# Antibody variants against the flagellar protein FlaF

The target is the flagellar biosynthesis regulatory protein FlaF from Pseudomonadota.

Target sequence: MMQGANAYAKVARSALSPREAEAAVLLKAAGRLQAFSGQELSSSAGLNEALMFNQKVWTILAGAVADPTNPLPDEIRQNVTNIAVYVFRTIIDVMIEPSARKLDALVSLNHHLAAGLQGSPVPSAS

Starting antibody Fv, numbered sequentially along each chain: VH: QVQLQESGPGLVKPSQTLSLTCSFSGFSLSNVGYLVGWIRQPSGKGLEWLAHITASGVTLYNPSLKSRLTISKDTSKNQVSLKITSVTAADTAVYFCARSDVIDGYIDSWGQGTLVTVSS VL: DIQMTQSTSSLSASVGDRVTITCRASQSIDNYLNWYQQKPGKAVKLLIYWASKLQSGVPSRFSGSGSGTDYTLTISSLQQEDFATYFCQQFESGHLTFGQGTKLEIK

The predicted pose of the binder on its target:
Amino acid sequence: MMQGANAYAKVARSALSPREAEAAVLLKAAGRLQAFSGQELSSSAGLNEALMFNQKVWTILAGAVADPTNPLPDEIRQNVTNIAVYVFRTIIDVMIEPSARKLDALVSLNHHLAAGLQGSPVPSAS
Amino acid sequence: QVQLQESGPGLVKPSQTLSLTCSFSGFSLSNVGYLVGWIRQPSGKGLEWLAHITASGVTLYNPSLKSRLTISKDTSKNQVSLKITSVTAADTAVYFCARSDVIDGYIDSWGQGTLVTVSS
Amino acid sequence: DIQMTQSTSSLSASVGDRVTITCRASQSIDNYLNWYQQKPGKAVKLLIYWASKLQSGVPSRFSGSGSGTDYTLTISSLQQEDFATYFCQQFESGHLTFGQGTKLEIK
Repeated sequence: MMQGANAYAKVARSALSPREAEAAVLLKAAGRLQAFSGQELSSSAGLNEALMFNQKVWTILAGAVADPTNPLPDEIRQNVTNIAVYVFRTIIDVMIEPSARKLDALVSLNHHLAAGLQGSPVPSAS
Repeated sequence: QVQLQESGPGLVKPSQTLSLTCSFSGFSLSNVGYLVGWIRQPSGKGLEWLAHITASGVTLYNPSLKSRLTISKDTSKNQVSLKITSVTAADTAVYFCARSDVIDGYIDSWGQGTLVTVSS
Repeated sequence: DIQMTQSTSSLSASVGDRVTITCRASQSIDNYLNWYQQKPGKAVKLLIYWASKLQSGVPSRFSGSGSGTDYTLTISSLQQEDFATYFCQQFESGHLTFGQGTKLEIK
């Protein structure tokens, strides 16, 4: 989908650090999913598009942590990989049978990872 | 519900510094998904972007005005401020505070705007 | 850096007309192009983002298209409330650039 590919190119063109850019994309994906949170949840083209966007984000993140030159600690890289497996399964489950609990879990996982990416102090030159 | 509200002096004399404050609610400046910034519009004219500030405090300025602009934030107060030094009649405009999506670059929330007149 | 040109500053039309407003970028902007509606005394409203995506709450008679340097906003059947000024806007590394605006007036 052209929109998904251009979203990643757009992030690379932003004034954000790499960690901020990753966090911003996770929060965008969470926000799209959260628009469908509520009392009545049903399958729709819109919901499936939001799920596919989140799948693309996690695919890129999983690929990035699989790269042995990634500067993150090995334990963190493994944790992201394990979470990605759960995310991919859960996306498929929600596409097949929408579930508010599973949708909220996806939103929460994106928020937690985004917060973790922002939690490390950045060394100051000054 | 996201709301942004500008406040400013209304009238400023030439050569003085124009100071504007944006107070907002419904989101946090700690959210890396947003930029907060300023756009102005002289009467009967187009929109001109002035400045943005990121969640981490990185400042971005319109290059044609950069030497005169300072944007800052106070995350705990949900405020963003803009200063424009050495104002002239050309700085007379309605000033808008705005929230922009950092990924797709659109403004999803605008303030109502505040008129600032530069007059002798 | 990037200049946005709306070659038509004013356009007259009648209710029910199909209206097309154009915007040209000085270089390719890869669909990072947004459209806004401004009416006197009202807050500016986002209509279209990323060239063709309709903002929530915007009527489906509005659509966006284009690529590279050339972009269009289309109103398929003009309504009374659509008489306004329309701006295109591009985004590059946190910087915004607006077109000059196209005022849509009642004929």

All structures and outcomes are computed rather than measured, with changes in binding reflecting how a structure prediction model rates each variant's interface.

## Trial 1

How does heavy-chain Tyr106Glu + light-chain Glu92Tyr, in CDR-H3 and CDR-L3, compare with the start?

Prediction: It scores below the starting design, which is retained. Heavy-chain Tyr106 originally hydrogen-bonds to target Lys28, while light-chain Glu92 has no consistent partner. The variant cannot be placed reliably, so its contacts offer no explanation.

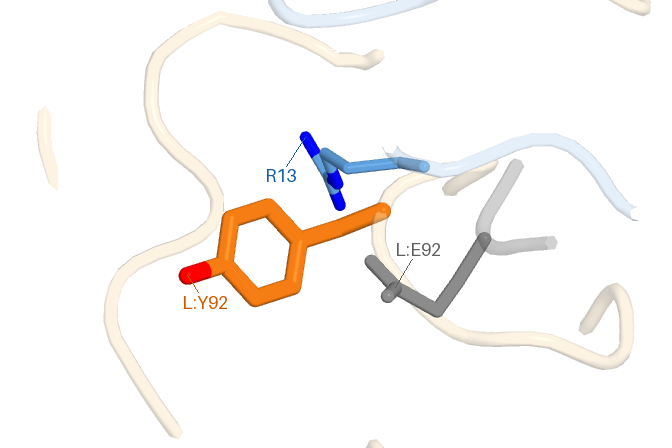
Light-chain Glu92Tyr is overlaid on the earlier pose near target Arg13, with the old side chain gray, the new one orange and the target blue. Each close-up shows one of several predicted models, with close polar atoms joined by dashes; some don't hold up in repeat predictions, and the text doesn't count them.

## Trial 2

What follows from heavy-chain Ser30Asp + Gly105Arg, in CDR-H1 and CDR-H3?

Prediction: The pair scores far below the start and is dropped. Beforehand, heavy-chain Ser30 only grazes target Gln118, and heavy-chain Gly105 makes no lasting contact. Added charges or lost glycine flexibility might be responsible, but the new binding geometry is too uncertain to tell.

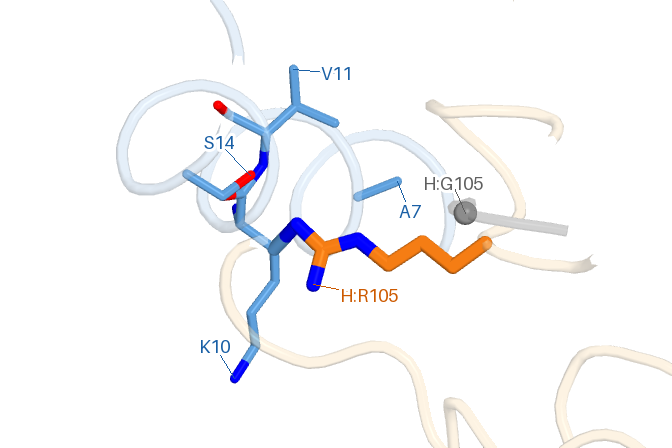
Heavy-chain Gly105Arg is shown with target Ala7, Lys10, Val11 and Ser14.

## Trial 3

How does heavy-chain Gly33Leu + light-chain Trp50Ala, in CDR-H1 and CDR-L2, fare?

Prediction: It scores above the start and becomes the best design so far. Where glycine scarcely reaches target Ala24 and Leu27, leucine rests against target Leu27 and Lys28. The alanine gives up tryptophan's contact with target Gln3, and light-chain Lys53 now sits near the similarly charged target Arg32. New nonpolar packing may outweigh these apparent costs, though neither mutation is tested alone.

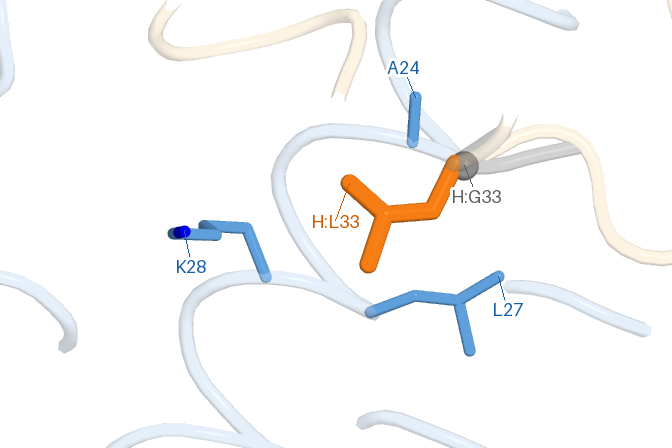
Heavy-chain Gly33Leu appears with target Ala24, Leu27 and Lys28.

## Trial 4

What happens with heavy-chain Asn31Ser + Val58Leu, in CDR-H1 and CDR-H2?

Prediction: This variant scores far below the best design so far and is discarded. The original asparagine brushes target Leu27, and the valine brushes target Ala15. Such marginal contacts do not explain the large drop, and no dependable arrangement emerges for the new complex.

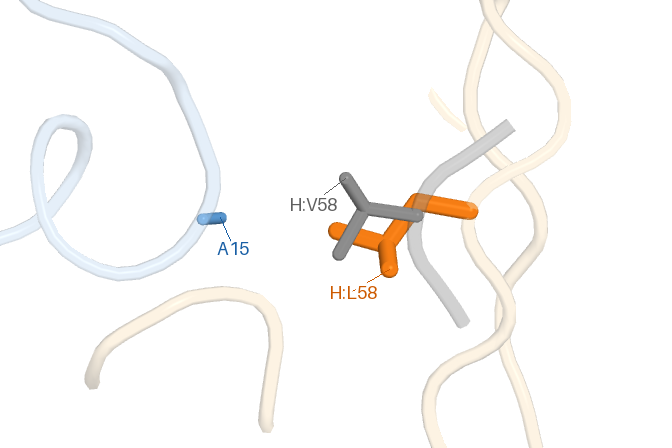
Heavy-chain Val58Leu is drawn beside target Ala15.

## Trial 5

What does light-chain Phe91Pro do in CDR-L3?

Prediction: Proline scores above phenylalanine and is carried forward. The aromatic ring has no stable target contact, whereas proline lies against target Val11. Heavy-chain Ile103 also gains contact with target Tyr8. Proline is compact and restricts the backbone, so it may shape the loop to fit this helical stretch of FlaF.

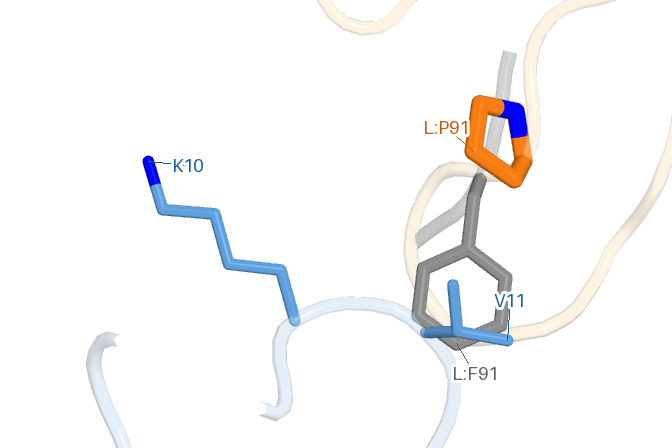
Light-chain Phe91Pro is shown with target Lys10 and Val11.

## Trial 6

Where does heavy-chain Val102Tyr, in CDR-H3, rank?

Prediction: It scores below the best design so far, so valine stays. Valine touches target Ala12 and shares a backbone hydrogen bond with target Val11. Tyrosine instead hydrogen-bonds to target Asn6 and meets target Ala12, Leu16 and Ala21. However, heavy-chain Ser56 loses its hydrogen bond to target Glu20, and heavy-chain Ile103 loses contact with target Ala9. The larger ring may gain its contacts at the expense of the surrounding fit.

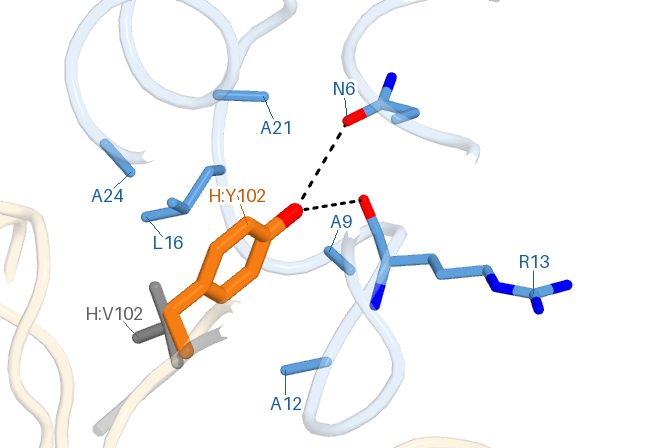
Heavy-chain Val102Tyr appears among target residues including Asn6, Ala12, Leu16 and Ala21.

## Trial 7

What is the effect of heavy-chain Val102Leu + light-chain Asp30Tyr, in CDR-H3 and CDR-L1?

Prediction: Scoring far below the best design so far, the pair is set aside. It enlarges the valine beside target Val11 and Ala12 and removes the aspartate's salt bridge to target Lys10. Crowding is plausible, but without a trustworthy modelled complex neither mutation can be singled out.

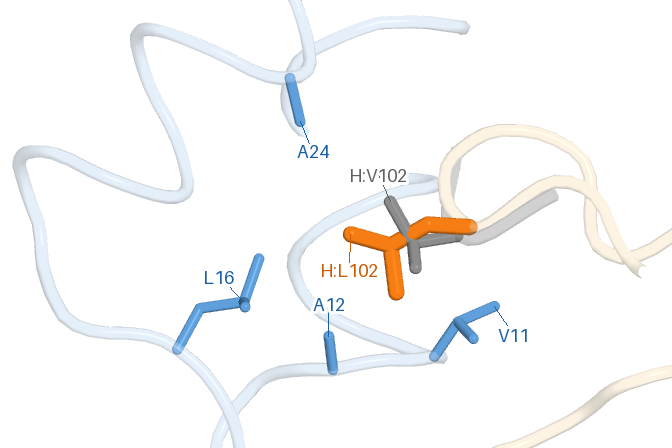
Heavy-chain Val102Leu is drawn with target Val11, Ala12, Leu16 and Ala24.

## Trial 8

How does the design respond to heavy-chain Tyr106Arg in CDR-H3?

Prediction: Arginine scores far below tyrosine and is not kept. A hydrogen bond to target Lys28 gives way to a positive charge beside that lysine, suggesting repulsion. Heavy-chain Leu33 also parts from target Leu27, and light-chain Gly94 loses its backbone hydrogen bond with target Val11.

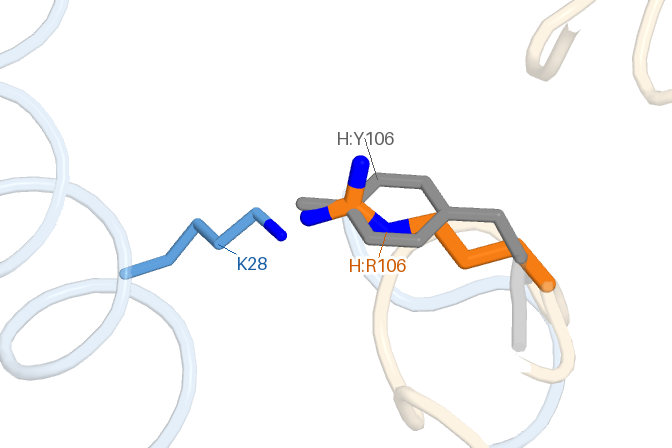
Heavy-chain Tyr106Arg is shown beside target Lys28.

## Trial 9

What comes of heavy-chain Tyr106Leu + light-chain Asp30Ser, in CDR-H3 and CDR-L1?

Prediction: The variant scores above the best design so far and replaces it. Leucine only skims target Lys28, without tyrosine's hydrogen bond, and serine gives up aspartate's salt bridge to target Lys10.

The antibody shifts, bringing heavy-chain Trp49, Thr54 and Val58 against target Tyr8, Ala12 and Val11, respectively. Heavy-chain Ser56 loses its hydrogen bond to target Glu20, and heavy-chain Ile103 leaves target Tyr8 and Ala9. The new packing may more than repay these losses, but the gain belongs to the pair of mutations.

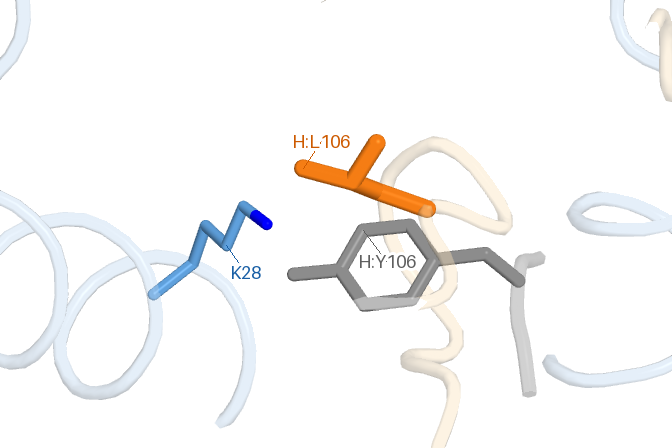
Heavy-chain Tyr106Leu is shown beside target Lys28.

## Trial 10

How does heavy-chain Leu60Phe + light-chain Tyr49Arg, in CDR-H2 and the framework, compare?

Prediction: It scores far below the best design so far and is dropped. Leucine contacts target Tyr8, Val11 and Ala12, but phenylalanine no longer meets that tyrosine. Light-chain Tyr49 lightly touches target Arg32 and Glu49, whereas its replacement puts positive charge near target Arg32. The antibody moves, separating heavy-chain Val32, Trp49 and Thr54 from target Glu20, Tyr8 and Ala12, respectively. Bulk, repulsion or both could be responsible.

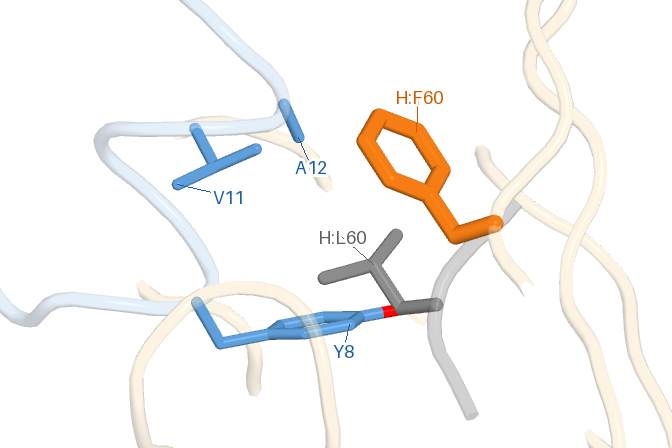
Heavy-chain Leu60Phe appears with target Tyr8, Val11 and Ala12.

## Trial 11

What happens with heavy-chain Leu35Phe + Ile103Asp, in CDR-H1 and CDR-H3?

Prediction: Neither is kept, as together they score far below the best design so far. The leucine normally contacts target Ala12. The isoleucine nestles against target Ala24, Val25 and Lys28, with a backbone hydrogen bond to target Arg13. Aspartate probably suits this largely nonpolar patch poorly, and phenylalanine may crowd its site, but the variant's placement is unresolved.

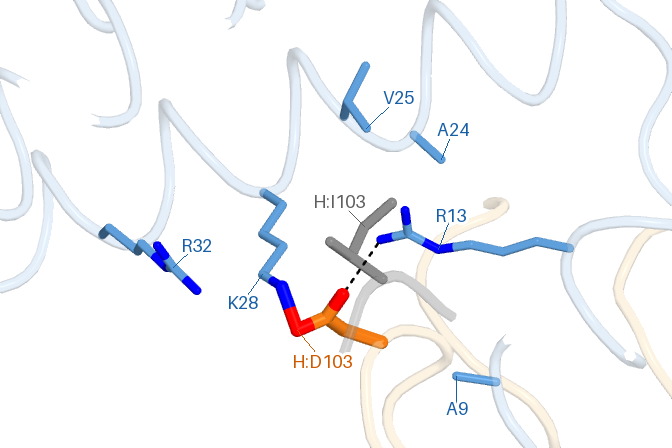
Heavy-chain Ile103Asp is drawn among target residues including Arg13, Ala24, Val25 and Lys28.

## Trial 12

Where does heavy-chain Asn31Val + Asp104Tyr, in CDR-H1 and CDR-H3, land?

Prediction: The combination scores far below the best design so far and is discarded. The asparagine hardly reaches target Leu27, but the aspartate forms a salt bridge with target Lys28 and a backbone hydrogen bond to target Asn6. Losing that charge pairing is a plausible cause, although the mutations are not separated and the new geometry is uncertain.

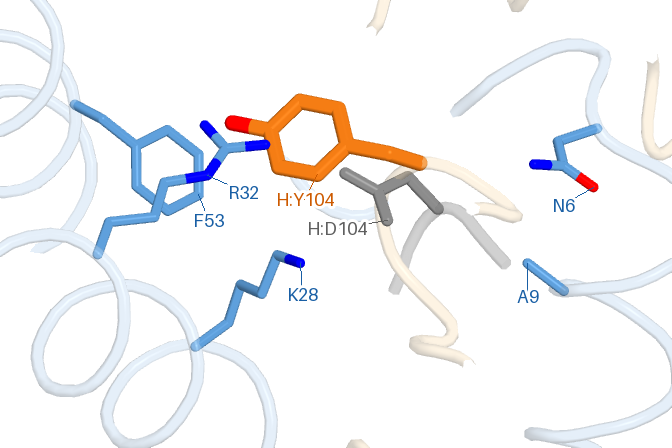
Heavy-chain Asp104Tyr is overlaid on the earlier pose near target residues including Asn6, Lys28 and Arg32.

## Trial 13

What results from heavy-chain Leu33Tyr + light-chain Ser56Ile, in CDR-H1 and CDR-L2?

Prediction: The best design so far stays, with this variant scoring far below it. Tyrosine keeps leucine's contacts with target Leu27 and Lys28 and adds target Ala24. Isoleucine touches target Ala35 and Phe36 but lacks serine's hydrogen bond to that alanine's backbone. Heavy-chain Asp101 loses its packing and salt bridge with target Lys28, and heavy-chain Ile103 leaves target Val25. The ring may displace CDR-H3, though the light-chain change could also matter.

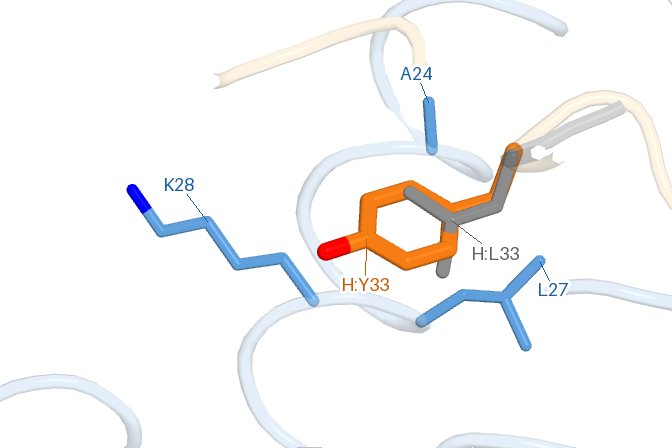
Heavy-chain Leu33Tyr appears with target Ala24, Leu27 and Lys28.

## Trial 14

How does heavy-chain Val32Phe fare in CDR-H1?

Prediction: Phenylalanine scores below valine, which remains. Both contact target Leu16 and Glu20, but the ring trades target Ala24 for Gln118. The smaller, branched side chain seems to fit the helix surface better.

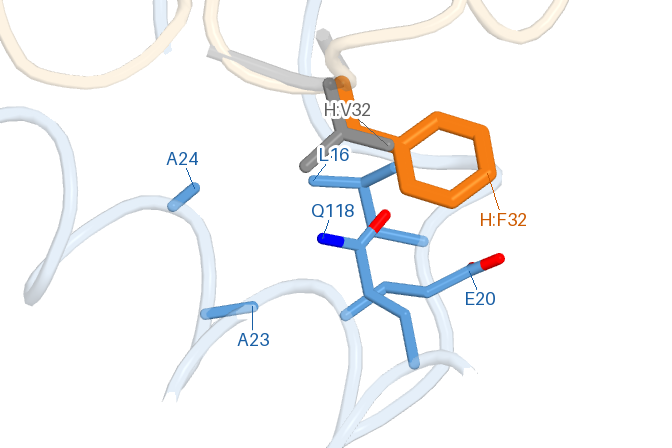
Heavy-chain Val32Phe is shown with target Leu16, Glu20, Ala23, Ala24 and Gln118.

## Trial 15

What does light-chain Gly94Glu do in CDR-L3?

Prediction: It scores below the best design so far and is not adopted. Glycine just reaches target Ala7 and Tyr8, while glutamate hydrogen-bonds to target Ser14 in a shifted complex. Heavy-chain Leu35, Val102 and Ile103 gain contacts with target Val11, Leu16 and Tyr8, respectively, but heavy-chain Trp49, Thr54 and Val58 lose the packing acquired in trial 9. Glycine may leave room for that more favorable arrangement.

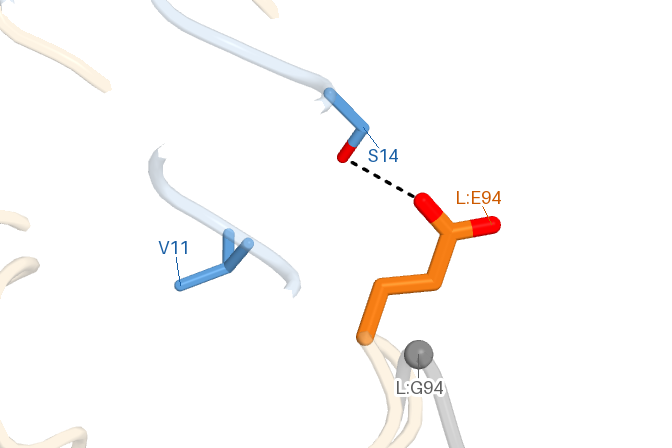
Light-chain Gly94Glu is drawn with target Val11 and Ser14, with the earlier antibody overlaid on the new pose.

## The resulting design and what the predictions favor

The overall best design comes from trial 9 and scores far above the start. It carries heavy-chain Gly33Leu + Tyr106Leu and light-chain Asp30Ser + Trp50Ala + Phe91Pro.

Final sequence: VH: QVQLQESGPGLVKPSQTLSLTCSFSGFSLSNVLYLVGWIRQPSGKGLEWLAHITASGVTLYNPSLKSRLTISKDTSKNQVSLKITSVTAADTAVYFCARSDVIDGLIDSWGQGTLVTVSS VL: DIQMTQSTSSLSASVGDRVTITCRASQSISNYLNWYQQKPGKAVKLLIYAASKLQSGVPSRFSGSGSGTDYTLTISSLQQEDFATYFCQQPESGHLTFGQGTKLEIK

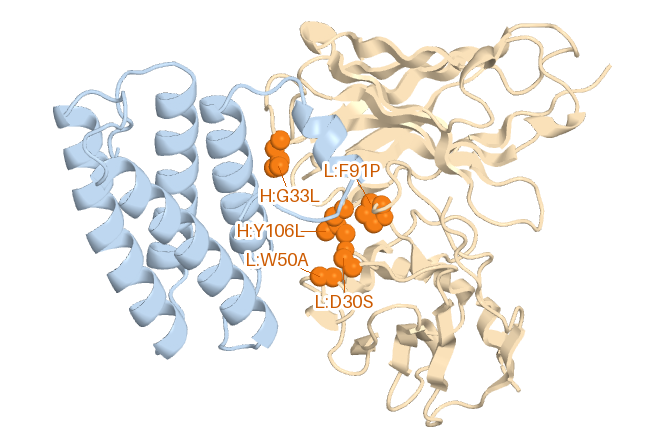
The whole final complex shows the target in pale blue and the antibody in pale orange, with side chains that differ from the start as orange spheres.

The predictions favor close, largely nonpolar packing along FlaF's helices. The patch at target Tyr8, Val11 and Ala12 is covered by heavy-chain Leu35, Trp49, Thr54, Val58, Leu60 and Val102, with light-chain Pro91 and Leu96. Only the proline's benefit is shown in isolation. From target Glu20 to Lys28, modest aliphatic side chains carry the packing: heavy-chain Val32, Leu33 and Ile103.

Among polar contacts, the favored design pairs target Lys28 with acidic heavy-chain Asp101 and Asp104, keeps heavy-chain position 106 uncharged, and hydrogen-bonds light-chain Ser56 to the backbone of target Ala35.

The predictions disfavor positive charge beside target Lys28, aromatic rings at heavy-chain positions 32 and 102, and glutamate at light-chain position 94. Paired mutations also suggest, less certainly, avoiding positive charge near target Arg32, aspartate at heavy-chain position 103, and rings at heavy-chain positions 33, 35, 60 and 104.